# Interface substitutions in a minibinder against a response regulatory domain

Target, a response regulatory domain-containing protein from Comamonadaceae: MALITFLVEDNKTIREHLIPTLEDMTDAHVIGTAETEQAAVHWLQSHDGHWDLAIIDLFLKEGSGLGVLNGCRNRQPHQRVVVLTNYATEEMRAQSFALGADAVFDKSTELDGLLDFCQRN

Starting design, a 91-residue minibinder: SEEEFEREEEEAYEEVERWLREVLEDNPDVYEQVMELIRENIDDLEKVIRIFKKRFPGLEEDLRTATNIVLRKAKRKLEEIRRRRARARAQ

Predicted complex (target, then binder):
Amino acid sequence: MALITFLVEDNKTIREHLIPTLEDMTDAHVIGTAETEQAAVHWLQSHDGHWDLAIIDLFLKEGSGLGVLNGCRNRQPHQRVVVLTNYATEEMRAQSFALGADAVFDKSTELDGLLDFCQRN
Amino acid sequence: SEEEFEREEEEAYEEVERWLREVLEDNPDVYEQVMELIRENIDDLEKVIRIFKKRFPGLEEDLRTATNIVLRKAKRKLEEIRRRRARARAQ
Repeated sequence: MALITFLVEDNKTIREHLIPTLEDMTDAHVIGTAETEQAAVHWLQSHDGHWDLAIIDLFLKEGSGLGVLNGCRNRQPHQRVVVLTNYATEEMRAQSFALGADAVFDKSTELDGLLDFCQRN
Repeated sequence: SEEEFEREEEEAYEEVERWLREVLEDNPDVYEQVMELIRENIDDLEKVIRIFKKRFPGLEEDLRTATNIVLRKAKRKLEEIRRRRARARAQ
């Protein structure tokens, strides 16, 4: 059973290598992406109940991943939201968890943690 | 079979080479040095990841992230092949 996944990431090279890695190495199936806060919030809210996982980069060229977290705070219990970011400082982690993130992973050092999180059970 | 596992490892190495060439197309010196690190440490790609993290401070951040993704995929792929090989030998 696939883990229906939405990815918020504005760098094309990262998406091109991250999506196949997730789909090849985990149960994740990426059904959509967004490059901006506004597009991400719109998609996630419009598909409420129909996605299992959102992977959110905090630093976007337009808007903020914290805004995306805030926009999907009210979700169904099976819907999990994780942060994947280059700068997972203590403050960024605290803000992310306060806005309802289920986990925070550093892009440089914690990719294995993300891959492990994306497994069913 | 041992022959099938050897072929799988060769295919994994070739995929890594292609992926890194794509990511580091405009950084050929970095590409060559990363490939050399991989060849020297094919049995311990975690070491390559650790060395890469400390090296190339001028490499653009998104390319660094993409390279890390490729290295982690390579590590997991080779570890899975080797786990299956070890299980087959134990039977």

The target site comprised a helical stretch from Thr13 to Met25, another from Leu111 to Asp116, and loop residues including Asn11, Asn86 and Lys107. The binder engaged it mainly through helix 4. All structures and outcomes here were computed, and none was measured in an assay. Each step was compared with the baseline, meaning the best design up to that point.

## Polar contacts along helix 4

With asparagine in place of Asp62 in binder helix 4, predicted affinity rose sharply. Both side chains lay against target Asn11 and Ile14, although only aspartate hydrogen-bonded to Asn11, and binder Ala66 now reached target Thr13. Removing a charge beside nonpolar Ile14 may have outweighed the lost bond. This variant became the baseline.

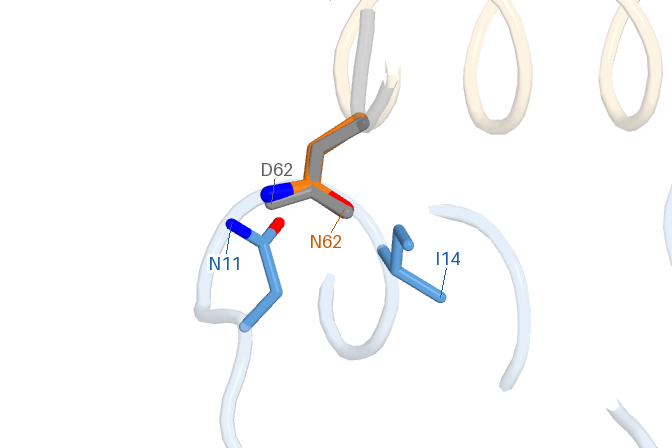
Asparagine (orange) in place of binder Asp62 (gray), with target Asn11 and Ile14 (blue). Only one of the repeated predictions is pictured each time, with dashes for its possible hydrogen bonds; the discussion ignores those that don't recur across predictions.

Glutamate in place of binder Lys73 was predicted to weaken binding greatly. Lysine had rested on target Thr21 and Met25 and formed a salt bridge with Asp24. Glutamate gave up these contacts and brought a like charge near Asp24, probably repelling it. Lys73 was retained.

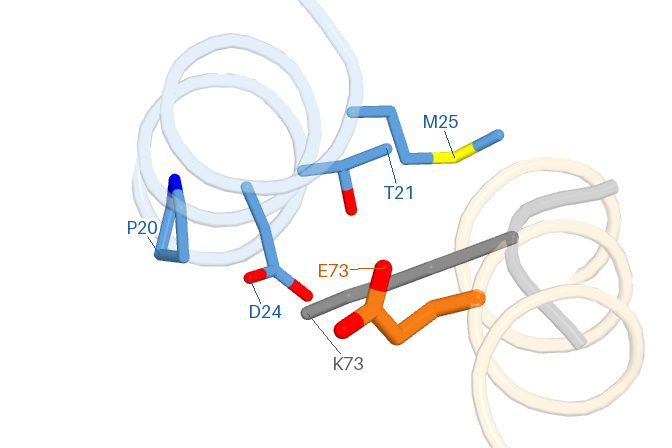
Glutamate in place of binder Lys73, with target Thr21, Asp24 and Met25.

Histidine in place of binder Arg72, together with serine in place of Lys73, greatly reduced predicted binding. The shorter side chains still touched target Leu111 and Thr21, respectively, but lost the salt bridges to Asp112 and Asp24. A new bridge from binder Lys75 to target Asp112 apparently did not compensate. Neither substitution was kept.

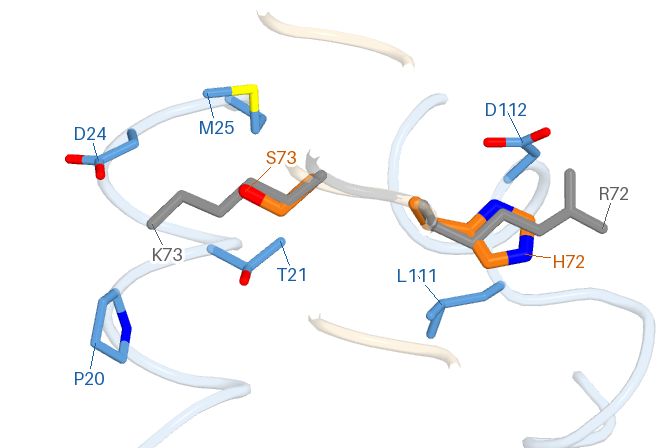
Histidine and serine in place of binder Arg72 and Lys73, with target Thr21, Asp24, Leu111 and Asp112.

Predicted affinity fell with lysine in place of Glu22 in binder helix 1 and glycine in place of Asn68 in helix 4. Glu22 had grazed target His17, and Asn68 had hydrogen-bonded to the backbone of target Ser108; neither replacement held a steady contact. Glycine may also have loosened the helix, but the effects were not separated. Both were dropped.

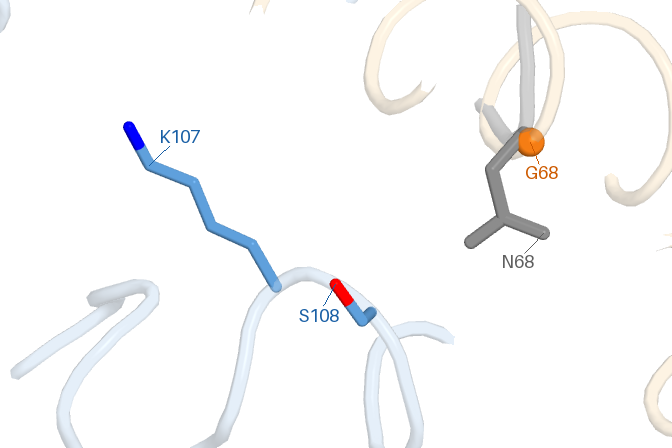
Glycine in place of binder Asn68, with target Lys107 and Ser108.

## The helix 4 face and neighboring target loops

Valine in place of binder Ala66 was predicted to destabilize the complex substantially. Alanine had touched only target Thr13, whereas valine also reached Ile14 and His17, and binder Val70 lost contact with His17. The branched side chain may have crowded a close fit between helices. Ala66 stayed.

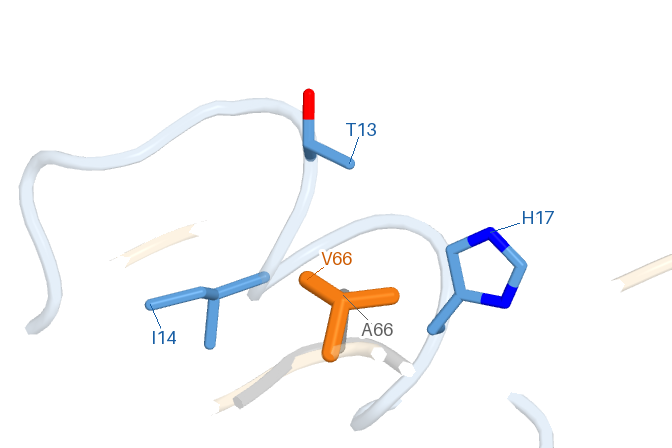
Valine in place of binder Ala66, with target Thr13, Ile14 and His17.

Glutamine in place of Lys53 in binder helix 3, with valine in place of Glu61 in helix 4, left predicted binding essentially unchanged. Glutamine gained a hydrogen bond to the backbone of target Ser108, while valine lost those to target Asn86 and Tyr87. These changes may have been minor or offsetting, and the baseline stood.

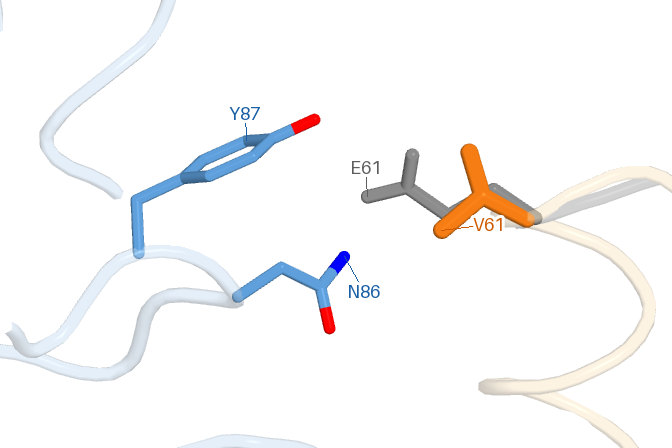
Valine in place of binder Glu61, with target Asn86 and Tyr87.

With histidine in place of binder Ala66 and glutamine in place of Arg76, predicted affinity fell steeply. The complex could not be modelled reliably, so the new contacts were unknown. Crowding near target Thr13 and loss of arginine's salt bridges to target Asp112 and Asp116 were both plausible causes. The pair was discarded.

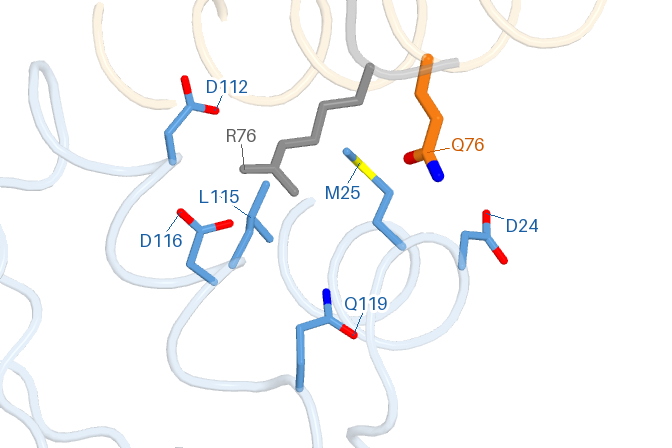
Glutamine in place of binder Arg76, with target Asp112, Leu115 and Asp116.

Lysine in place of binder Arg72 was predicted to weaken binding. Like arginine, it lay against target Leu111 and formed a salt bridge with Asp112, so its contacts did not explain the difference. Positive charge alone seemed insufficient, and Arg72 was kept.

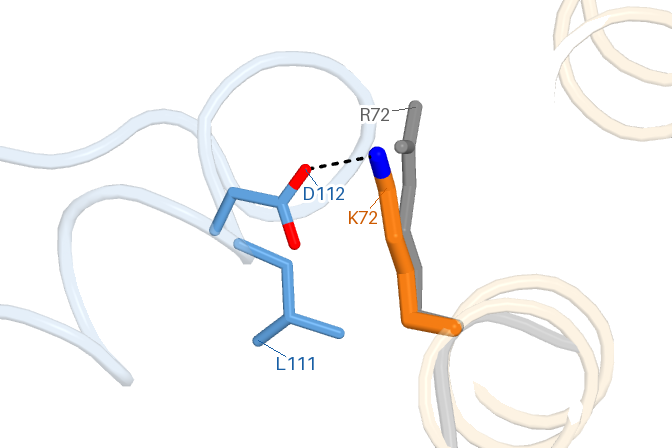
Lysine in place of binder Arg72, with target Leu111 and Asp112.

Predicted binding was greatly reduced by asparagine in place of binder Glu61 combined with isoleucine in place of Ala66. Asparagine touched target Asn86 without glutamate's hydrogen bonds. Isoleucine, like valine, extended to target Ile14 and His17 while binder Val70 lost its contact. This again suggested crowding, although the step did not isolate it. Neither was carried forward.

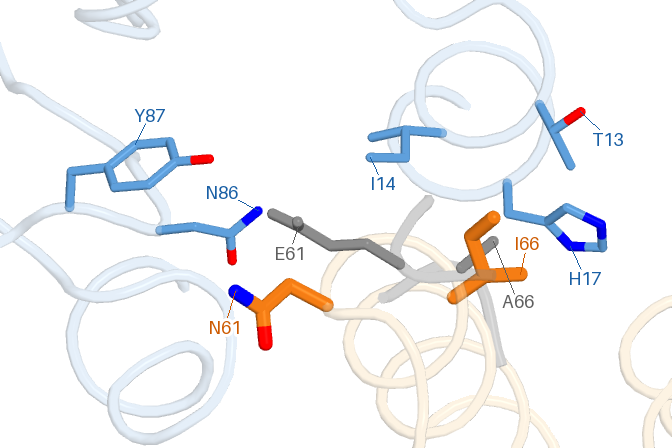
Asparagine and isoleucine in place of binder Glu61 and Ala66, with target Thr13, Ile14, His17, Asn86 and Tyr87.

Serine in place of binder Ile69 was predicted to destabilize the complex severely. Isoleucine had sat among target Leu18, Thr21 and Leu111, spanning both helical stretches. No reliable bound arrangement emerged for serine, which was probably too small and polar for this largely hydrophobic patch. The baseline held.

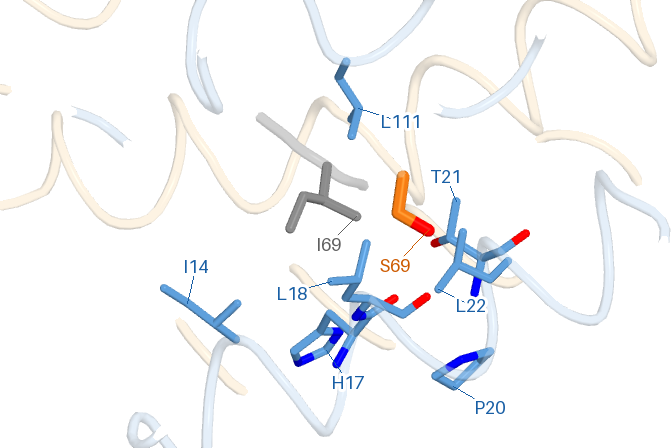
Serine in place of binder Ile69, overlaid on the baseline's pose, with target Leu18, Thr21 and Leu111.

With tyrosine in place of binder Ile69, predicted affinity also fell sharply. The ring kept target Leu18 and Leu111 and reached Ile14 and His17, but lost Thr21, while binder Glu61 and Arg76 lost hydrogen bonds. Taken with serine, this suggested a need for a medium-sized nonpolar side chain. Ile69 remained.

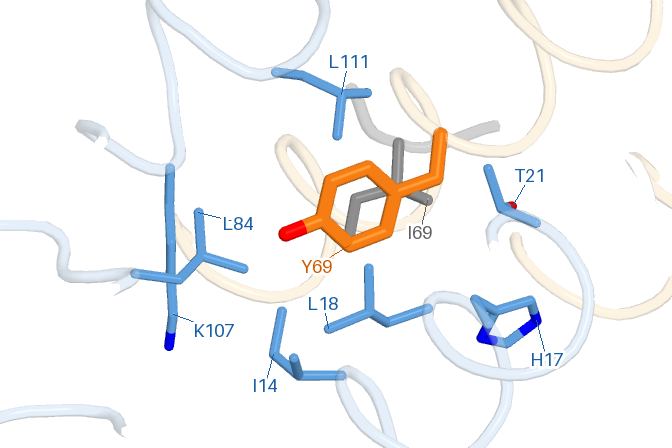
Tyrosine in place of binder Ile69, with target Ile14, His17, Leu18 and Leu111.

## Helices 1 and 3 and the interface rim

Phenylalanine in place of Val23 in binder helix 1, with methionine in place of Arg76, was predicted to weaken binding greatly. Phenylalanine lost valine's contact with target His17. Methionine lay against target Met25 and Leu115 but could not form salt bridges with Asp112 and Asp116. Either loss could have been responsible, and both substitutions were dropped.

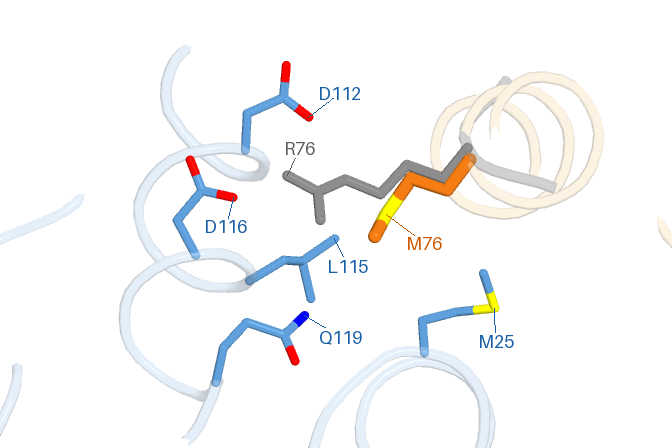
Methionine in place of binder Arg76, with target Met25, Asp112, Leu115 and Asp116.

Predicted binding was about unchanged with asparagine in place of binder Lys53. Lysine had only brushed target Ser108 and Thr109, and asparagine similarly skimmed Ser108, consistent with a peripheral position. The baseline was retained.

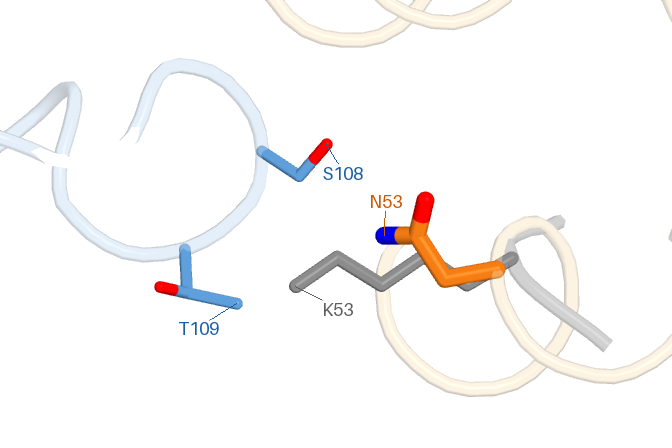
Asparagine in place of binder Lys53, with target Ser108 and Thr109.

Isoleucine in place of binder Val23, with aspartate in place of loop residue Gly58, was predicted to stabilize the complex. Isoleucine preserved the contact with target His17, and binder Trp19 settled against His17 and Pro20. Position 58 had no lasting target contact before or after. Helix 1 may have fitted more closely, but neither substitution could be credited alone. Both entered the baseline.

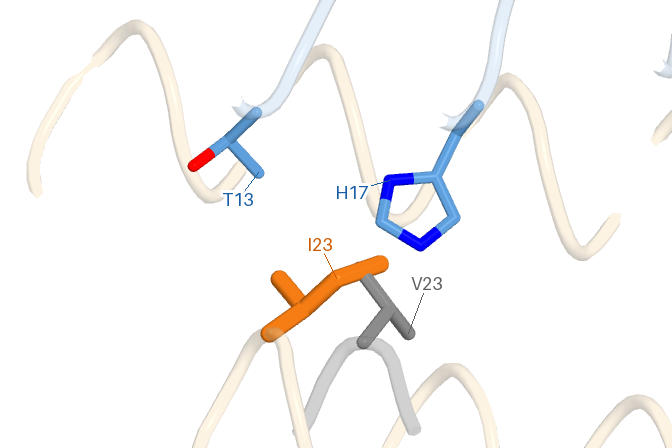
Isoleucine in place of binder Val23, with target Thr13 and His17.

Serine in place of binder Lys53 left predicted affinity roughly level. The glancing contacts with target Ser108 and Thr109 disappeared, as did hydrogen bonds from binder Asn68 to the target backbone at Lys107 and Ser108. These interactions therefore seemed to contribute little. Lys53 stayed.

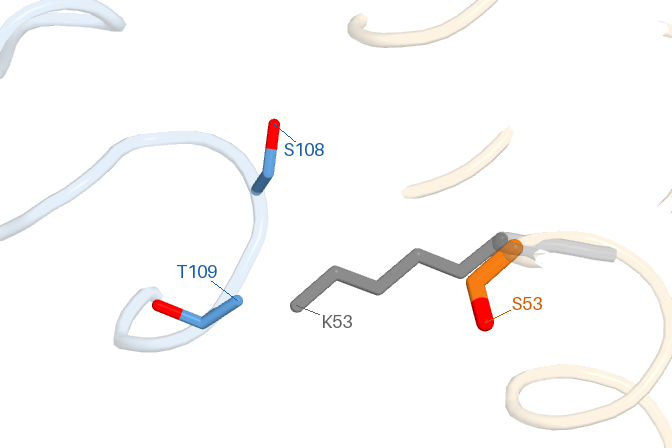
Serine in place of binder Lys53, with target Ser108 and Thr109.

## The target helix from His17 to Met25

Tyrosine in place of binder Lys73 improved predicted binding. It kept the contacts with target Thr21, Asp24 and Met25 and hydrogen-bonded to Asp24, while binder Lys77 took over the salt bridge. Alongside the glutamate and serine variants, this suggested that position 73 needed to cover the patch without repelling Asp24, but did not itself need a positive charge. Tyr73 was carried forward.

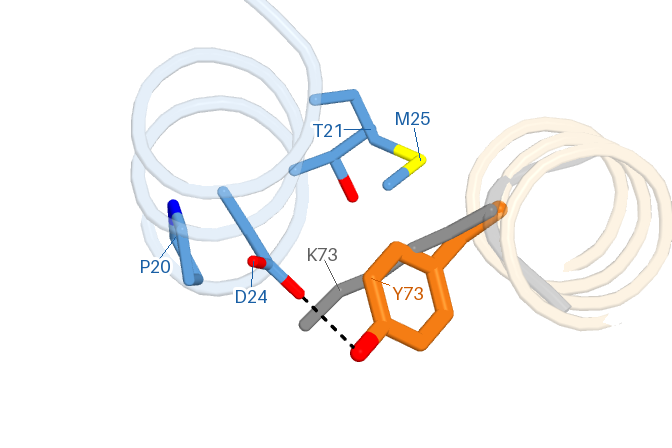
Tyrosine in place of binder Lys73, with target Thr21, Asp24 and Met25.

With leucine in place of Trp19 in binder helix 1, predicted affinity fell. Tryptophan had spanned target His17 and Pro20, whereas leucine reached only His17, and binder Tyr73 lost its hold on target Asp24. The broad indole ring probably covered this surface better, and Trp19 was kept.

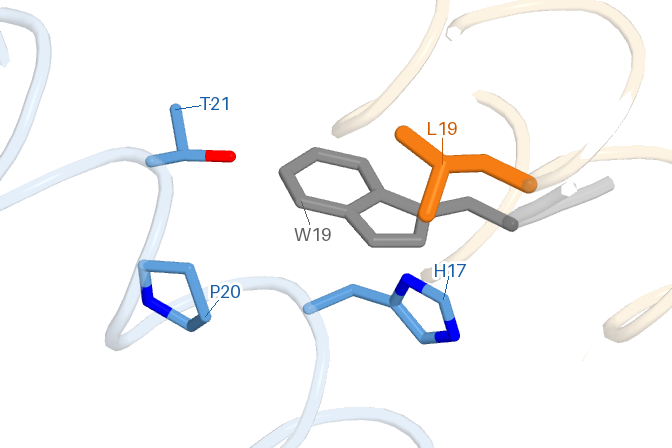
Leucine in place of binder Trp19, with target His17, Pro20 and Thr21.

## The whole interface

The best design carried Ile23, Asp58, Asn62 and Tyr73, and its predicted binding was greatly improved over the start, with a confidently modelled interface.

Its sequence: SEEEFEREEEEAYEEVERWLREILEDNPDVYEQVMELIRENIDDLEKVIRIFKKRFPDLEENLRTATNIVLRYAKRKLEEIRRRRARARAQ

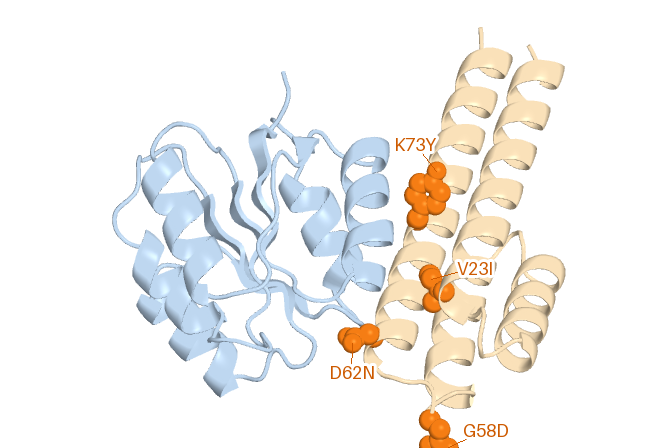
The final complex, with the target pale blue, the binder pale orange and side chains that differ from the start as orange spheres.

The predictions favored an interface carried by binder helix 4. At its center they preferred medium-sized, nonpolar Ile69 against target Leu18 and Leu111, small Ala66 beside target Thr13, and neutral Asn62 beside target Ile14. Farther along, they favored arginine at binder position 72 for target Asp112, and tyrosine at 73 over target Thr21, Asp24 and Met25. Binder Arg76, paired with target Asp112 and Asp116, also appeared important, although it was never changed alone. On helix 1, they favored aromatic Trp19 and, less certainly, an aliphatic residue at 23 around target His17.

Binder position 53 tolerated the polar replacements tried. The predictions argued against acidic side chains at 62 or 73, added bulk at 66, a small polar or large aromatic residue at 69, and replacement of either interface arginine.